The target is an ATP-cone domain-containing protein from a Rhodobiaceae bacterium.

Target sequence: MMVVKKNGRKSPFDREKLSKSIYIALKKRPIDTDTVEKFITNISRSLEELGQSEIASNTIGTMVMDGLKDLDPVAYVRFASVYRNFREEKDFIQFVDKIDVFKKR

Starting nanobody, numbered sequentially: EVQLVESGGGLVQTGDSLRLSCAASGSSAPIHVSAWFRQAPGKQRELVARVEVDGTLTYADFAKVRFTISRDTAKQTVYLQMSSLRPEDTAVYYCAVIIGTNSYWGQGTQVTVSS

Predicted complex (target, then binder):
């Protein structure tokens, strides 16, 4: 399965890269390893079932972000930072503000 | 507890149109991927069409001209408009979605196209 980036470039889906990013986001969070492994496995399995040959990178990112939002809001913020970190500093601040708005509801 | 309910299948003649619907219930979470698959007797299940959360569309070669996938996000419903149906389109059509981190599949709806 190939991941299609915004610029049209393609790369193979890398479960290990996905796993590393999620564990970085969950560093020092009180989430047990079994829960994290099931989270990663469910994402990988779902994408393989419906993605076939190609899936957009943004779809993977939104799946992870939405899943982390339910699992650990702190990890959600950290993952959003890593996912967008190299070119989108002001967007990171906007994401944090949006999380606070959702929590107040 | 997520459930997918497919409808719109049936027996039609060559050249007819059908609209398949798939309503997701049991969750208010965003649908990240919506897809239609089909499986004809003796064949492997194959992708017909897929739409991703950002609007990216993917069609199988046989579907590119004659079929259109669409969605109504407010109703959490995905559609497949099929036009100019042919006997080779005869299959069970399955709706599939990704909600949260999991995939979900409908039970399928039969489409039969007579000559």
């Amino acid at each position: 399965m190939m991941v299609v980036k915004k610029n049209g470039r393609k790369s193979p889906f890398d479960r290990e890269k996905l796993s590393k990013s999620i564990y970085i986001a969950l560093k020092k969070r009180p989430i047990d390893t079994d829960t994290v492994e099931k989270f990663i496995t469910n994402i990988s399995r779902s994408l393989e079932e419906l993605g076939q040959s190609e899936i957009a990178s943004n779809t993977i990112g939104t799946m992870v972000m939405d899943g982390l939002k339910d699992l650990d809001p702190v990890a959600y913020v950290r993952f959003a930072s890593v996912y967008r970190n190299f070119r989108e500093e002001k967007d990171f601040i906007q994401f944090v503000d949006k999380i606070d708005v959702f929590k107040k509801r | 507890e997520v459930q997918l309910v497919e409808s719109g299948g049936g027996l039609v003649q060559t050249g007819d149109s059908l609209r398949l619907s798939c309503a997701a219930s049991g969750s208010s979470a965003p649908i990240h991927v919506s897809a239609w698959f089909r499986q004809a007797p003796g064949k492997q299940r194959e992708l017909v069409a897929r739409v991703e959360v950002d609007g990216t569309l993917t069609y199988a070669d046989f579907a590119k001209v004659r079929f259109t996938i669409s969605r109504d996000t407010a109703k959490q419903t995905v559609y497949l408009q099929m036009s100019s149906l042919r006997p080779e389109d005869t299959a069970v059509y399955y709706c599939a979605v990704i909600i949260g981190t999991n995939s979900y599949w409908g039970q399928g709806t039969q489409v039969t196209v007579s000559s």

Every structure and binding outcome here is a computed prediction, and none is measured.

## Candidate 1

Q: Does Arg50Thr/Ser103Asp leave predicted affinity intact?

A: No, it drops sharply, and no reliable pose emerges. In the parent, binder Arg50 hydrogen-bonds to the backbone of target Leu50, Gly51 and Glu54, probably beyond threonine's reach. Binder Ser103 hydrogen-bonds to target Glu49, which may repel an aspartate.

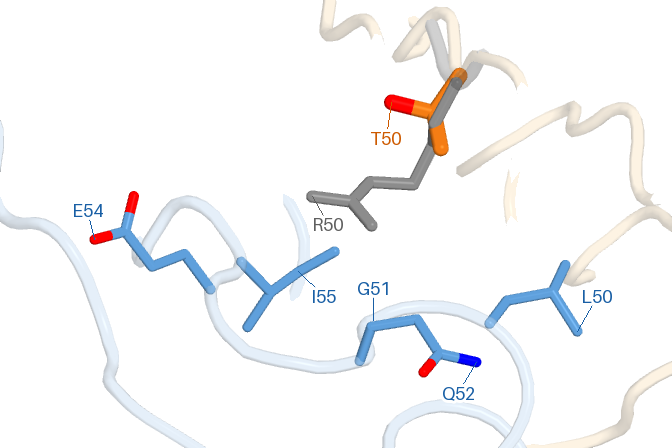
Arg50Thr on the parent's pose, old side chain gray and new orange, with target Leu50, Gly51 and Glu54 in blue. Each close-up shows one of several predicted models, with close polar atoms joined by dashes; the description keeps to bonds found in a majority of the models.

## Candidate 2

Q: Evaluate His32Leu/Thr101Ser: better, worse or equivalent in predicted binding?

A: Much worse, with no dependable pose. Binder His32 lies against target Thr62, Met63 and Asp66, and binder Thr101 against target Phe39, Asn42 and Ile43. Losing either the polar ring or threonine's methyl group could loosen the fit.

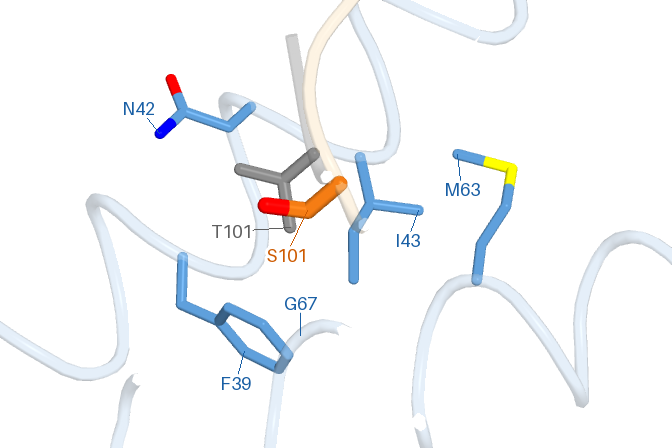
Thr101Ser beside target Phe39, Asn42 and Ile43.

## Candidate 3

Q: Up, down or flat: predicted binding after Gly100Val/Thr101Tyr?

A: Flat, so the parent stays. In the binder's CDR3 loop, Val100 meets target Asp66, while Tyr101 keeps threonine's contacts and adds target Gly67. There appears to be room for a ring here, but the extra contact brings no net gain.

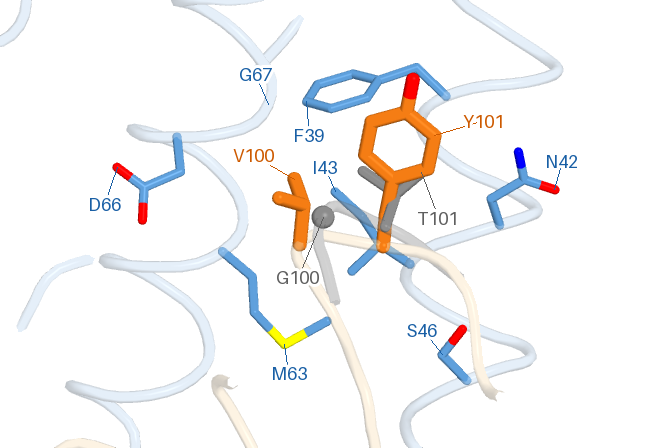
Gly100Val/Thr101Tyr with target Phe39, Ile43, Asp66 and Gly67.

## Candidate 4

Q: Is Arg50Gly/Glu52Asp predicted to improve binding?

A: No, it is far weaker, and the binder's placement is uncertain. Glycine removes the arginine that grips the target backbone. Binder Glu52, also in CDR2, hydrogen-bonds to target Thr59 and the Ala56 backbone, and aspartate may be too short to do so.

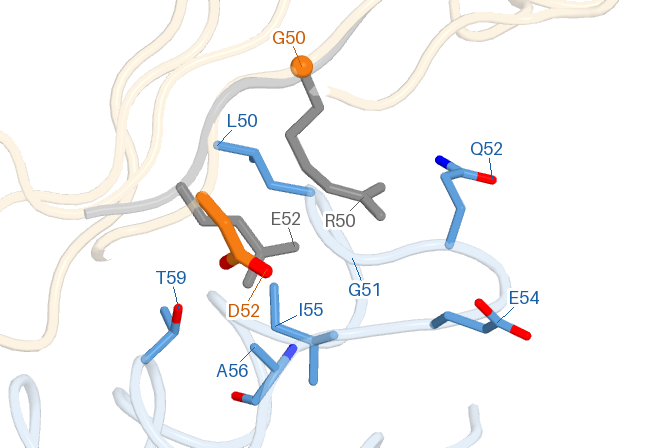
Arg50Gly/Glu52Asp on the parent's pose, near target Glu54, Ala56 and Thr59.

## Candidate 5

Q: Does modelled affinity hold steady after Val53Tyr/Asn102Asp?

A: No, it falls steeply, leaving no trustworthy pose. Binder Val53 only grazes target Thr59 and Thr62, where tyrosine might be too bulky. Binder Asn102 hydrogen-bonds to target Asn42, and aspartate lacks its donor group.

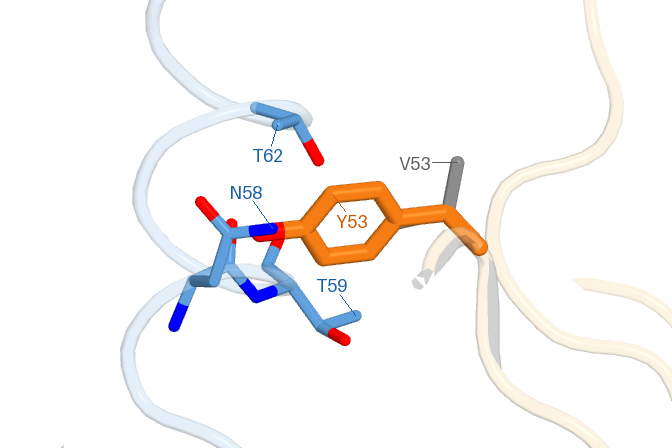
Val53Tyr on the parent's pose, near target Asn58, Thr59 and Thr62.

## Candidate 6

Q: Is Val33Tyr/Asp54Leu predicted to give a better, worse or equivalent binder?

A: A worse binder. Position 33 in CDR1 keeps target Leu50 and adds Ile55 and Thr59, while binder position 54 stays peripheral. Despite other new contacts, binder Arg50 loses its hydrogen bonds to target Leu50 and Gly51, suggesting that the ring may disturb its neighbours.

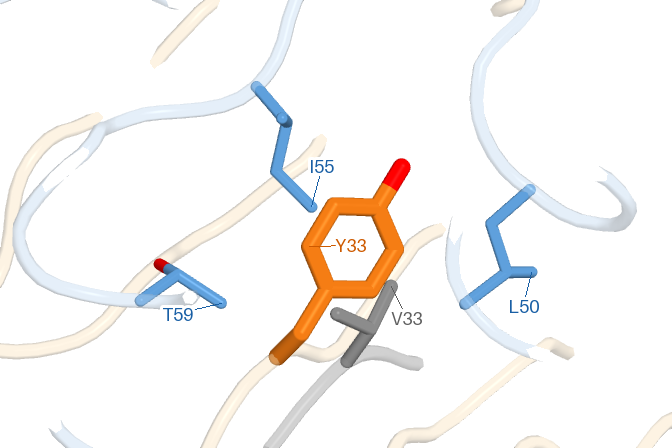
Val33Tyr with target Leu50, Ile55 and Thr59.

## Candidate 7

Q: Up, down or flat: computed binding after Asp54Asn/Ile98Pro?

A: Far down, without a convincing pose. Binder Asp54 hardly reaches the target, but Ile98 nestles among target Ser46, Leu47, Leu50 and Met63. Proline is the likelier culprit, since it shrinks that hydrophobic contact and may distort CDR3.

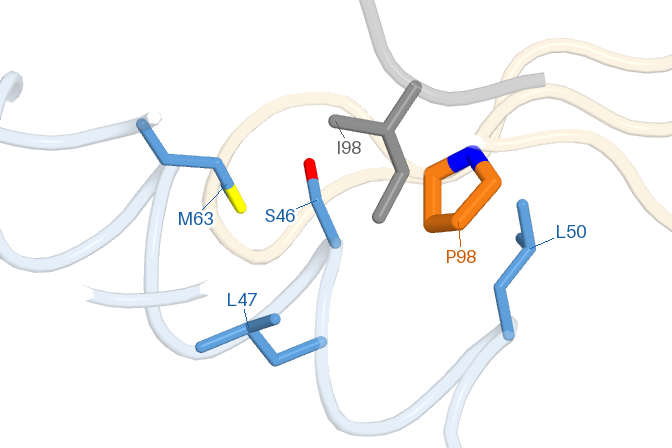
Ile98Pro on the parent's pose, facing target Ser46, Leu47, Leu50 and Met63.

## Candidate 8

Q: Does Val53Ile/Gly100Lys strengthen predicted binding?

A: Yes, it goes up, and this becomes the parent. Binder Gly100 only brushes target Met63, whereas Lys100 forms a salt bridge with target Asp70. Binder Ile53 remains marginal, and Thr101 slips off target Asn42. The charge pair plausibly explains the gain, though neither substitution is tested alone.

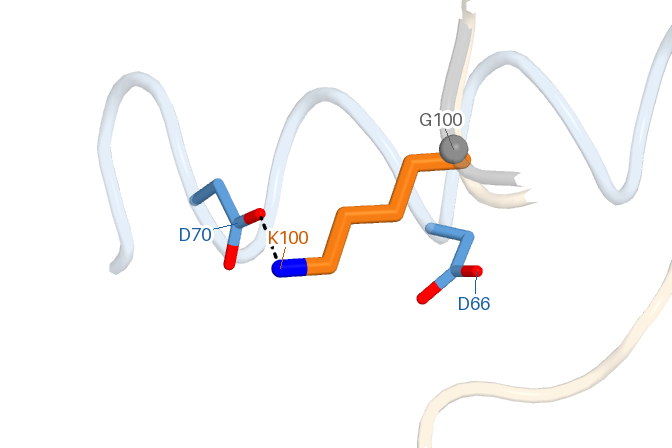
Gly100Lys with target Asp66 and Asp70.

## Candidate 9

Q: Does Arg50Thr/Val97Ile/Lys100Tyr preserve expected affinity?

A: No, it plunges, and the pose is unresolved. The binder gives up both the arginine that bonds to the target backbone and the lysine paired with target Asp70. Binder Val97 scarcely meets target Leu50, so its replacement may matter less.

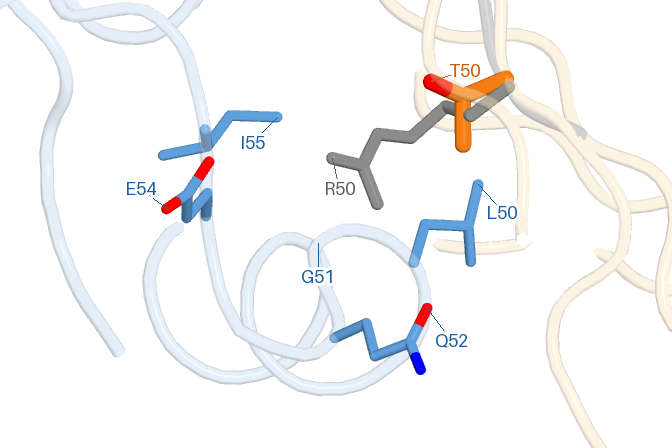
Arg50Thr on the parent's pose, near target Leu50, Gly51 and Glu54.

## Candidate 10

Q: Evaluate Pro30Ser/Val33Ala: is modelled binding better, worse or equivalent?

A: Equivalent, and the parent stays. Binder position 30 still only skims target Asp66. Binder residues 33 and 105 ease away from target Leu50, but binder Ala35 and Arg50 settle against it, perhaps compensating.

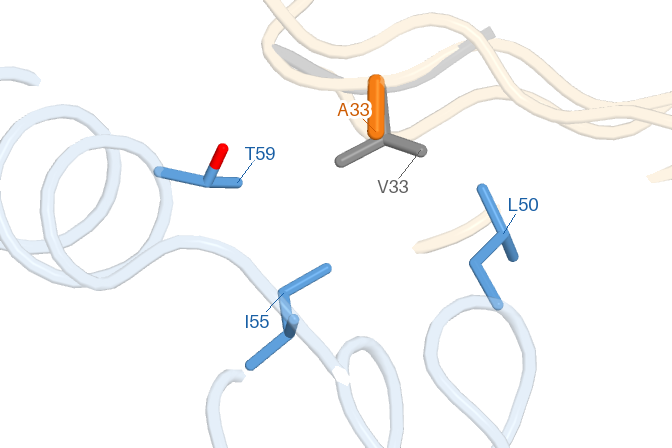
Val33Ala with target Leu50, Ile55 and Thr59.

## Candidate 11

Q: Up, down or flat: predicted binding after Ser34Ala/Ala96Phe/Thr101Ile?

A: Up, and all three carry forward. Binder Phe96 covers target Glu49 as well as Leu50. Binder Ile101 keeps target Phe39, Ile43 and the backbone hydrogen bond to Ser46, and regains Asn42. Binder Lys100 adds target Asp66, while position 34 still makes no lasting contact. Fuller hydrophobic packing may outweigh the hydrogen bonds lost by binder His32 and Arg50, but no single substitution can be credited.

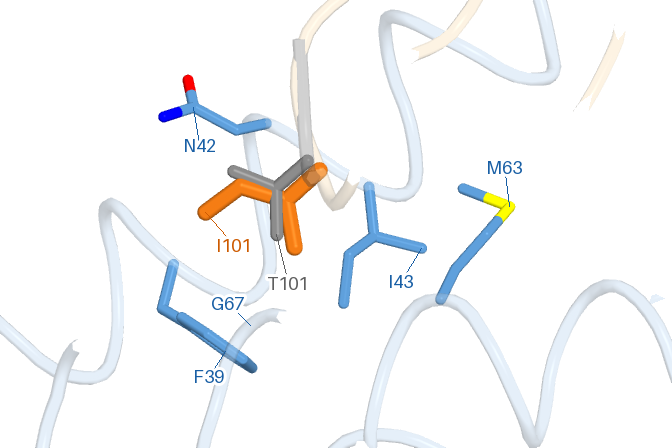
Thr101Ile with target Phe39, Asn42 and Ile43.

## Candidate 12

Q: Is Ile101Arg/Asn102Gly expected to make the nanobody bind better?

A: No, far worse. Of isoleucine's partners, binder Arg101 retains only target Phe39. Binder Gly102 loses the hydrogen bond to target Asn42, and the backbone at 101 and 103 lets go of target Ser46. A charge probably suits this largely nonpolar patch poorly, and glycine may slacken the loop.

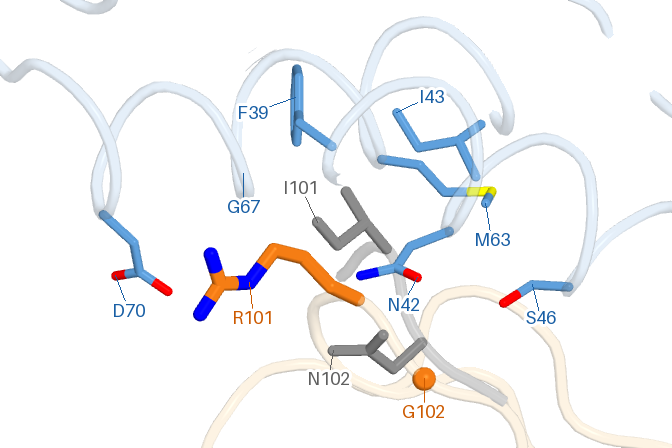
Ile101Arg/Asn102Gly with target Phe39, Asn42, Ile43 and Ser46.

## Candidate 13

Q: Does Thr58Asn/Ser103Ala leave predicted affinity unchanged?

A: No, it increases, making this the parent. Binder Ala103 keeps the backbone hydrogen bond to target Ser46 and rests against Glu49 instead of hydrogen-bonding to it, so the hydroxyl seems dispensable. Binder position 58 has no stable contact before or after. The contacts do not readily explain the gain.

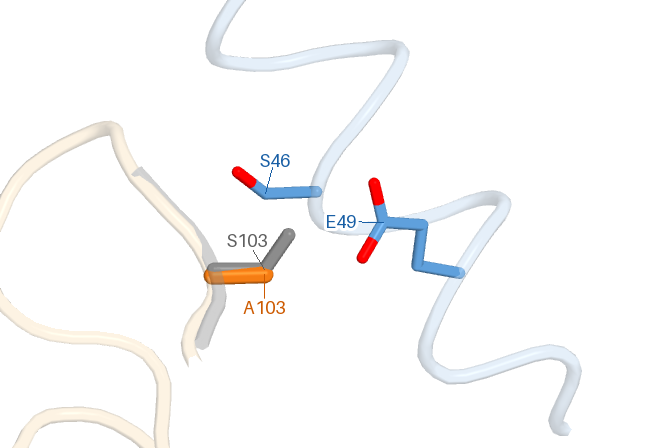
Ser103Ala with target Ser46 and Glu49.

## Candidate 14

Q: Evaluate Glu52Lys/Ile98Phe: a better, worse or equivalent binder by prediction?

A: Much worse, with no credible pose. Lysine cannot accept the hydrogen bonds that binder Glu52 makes with target Ala56 and Thr59. Phenylalanine may also overcrowd the spot where binder Ile98 meets target Ser46 and Met63.

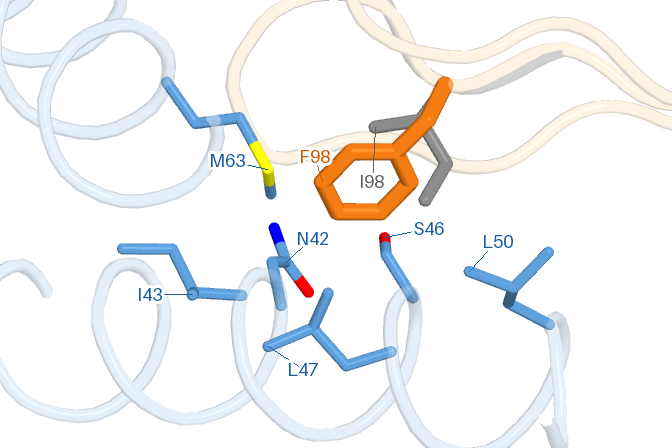
Ile98Phe on the parent's pose, near target Ser46, Leu47, Leu50 and Met63.

## Candidate 15

Q: Up, down or flat: modelled binding after Ile98Met/Lys100Tyr?

A: Sharply down. Binder Met98 adds target Leu47 and Leu50 to isoleucine's contacts. Binder Tyr100 still lies against target Asp66 and Asp70, but the salt bridge is gone. That loss, or methionine's greater flexibility, may outweigh the added packing.

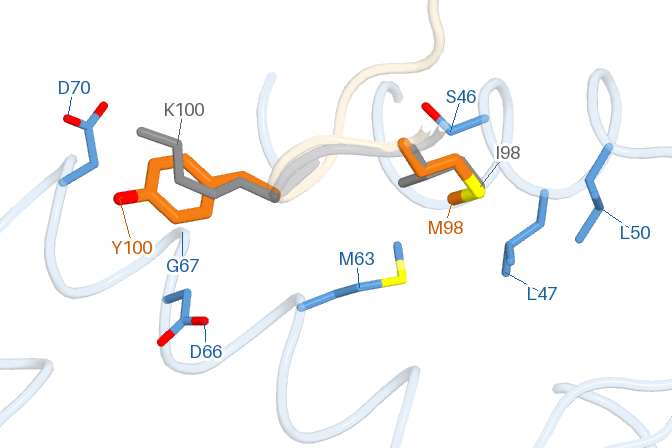
Ile98Met/Lys100Tyr with target Leu47, Leu50, Met63, Asp66 and Asp70.

## Candidate 16

Q: Does Asn58Gly/Ile98Gln improve computed binding?

A: No, it is much weaker. Binder Gln98 keeps only target Met63, and binder Ala103 loses its backbone hydrogen bond to target Ser46. Binder position 58 still lacks steady contact, so a polar amide in a hydrophobic site is the likelier cause.

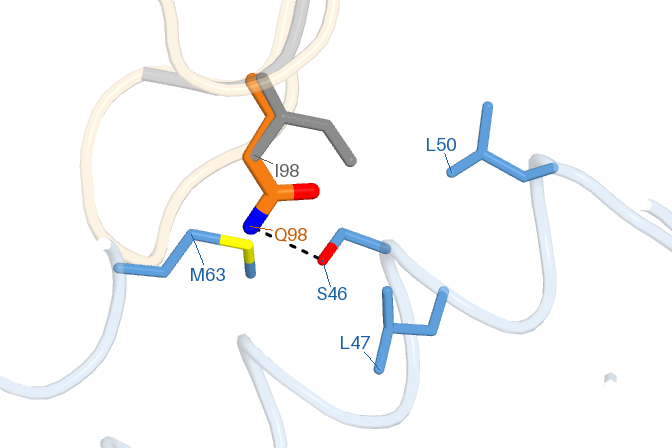
Ile98Gln with target Ser46, Leu47, Leu50 and Met63.

## What the predictions favor

The best design is candidate 13, predicted to bind far better than the start. It carries Ser34Ala/Val53Ile/Thr58Asn/Ala96Phe/Gly100Lys/Thr101Ile/Ser103Ala.

Final sequence: EVQLVESGGGLVQTGDSLRLSCAASGSSAPIHVAAWFRQAPGKQRELVARVEIDGTLNYADFAKVRFTISRDTAKQTVYLQMSSLRPEDTAVYYCFVIIKINAYWGQGTQVTVSS

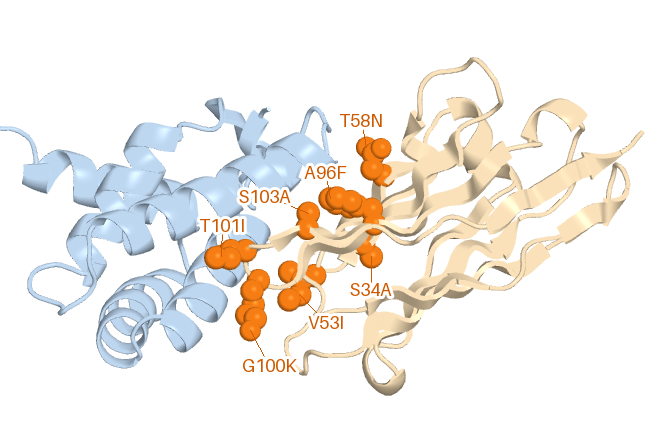
The final complex, target pale blue and binder pale orange, with side chains that differ from the start as orange spheres.

Because substitutions always come in groups, each position's preference is an inference. The predictions favor a hydrophobic CDR3 face against the target's helices: Phe96 on target Glu49 and Leu50, Ile98 on target Ser46 and Met63, and Ile101 on target Phe39 and Ile43. Alanine suffices at binder position 103, whose backbone, like that of 101, bonds to target Ser46.

Around this face, they favor specific polar partners: binder Lys100 for target Asp70, Asn102 for target Asn42, Arg50 for the target Glu54 backbone, and Glu52 for target Ala56 and Thr59.

They disfavor designs that replace binder Arg50, Glu52, Ile98 or Asn102, swap Lys100 for tyrosine, or introduce arginine at 101, aspartate at 103, or tyrosine at 33 or 53. Extra packing alone does not ensure stronger predicted binding.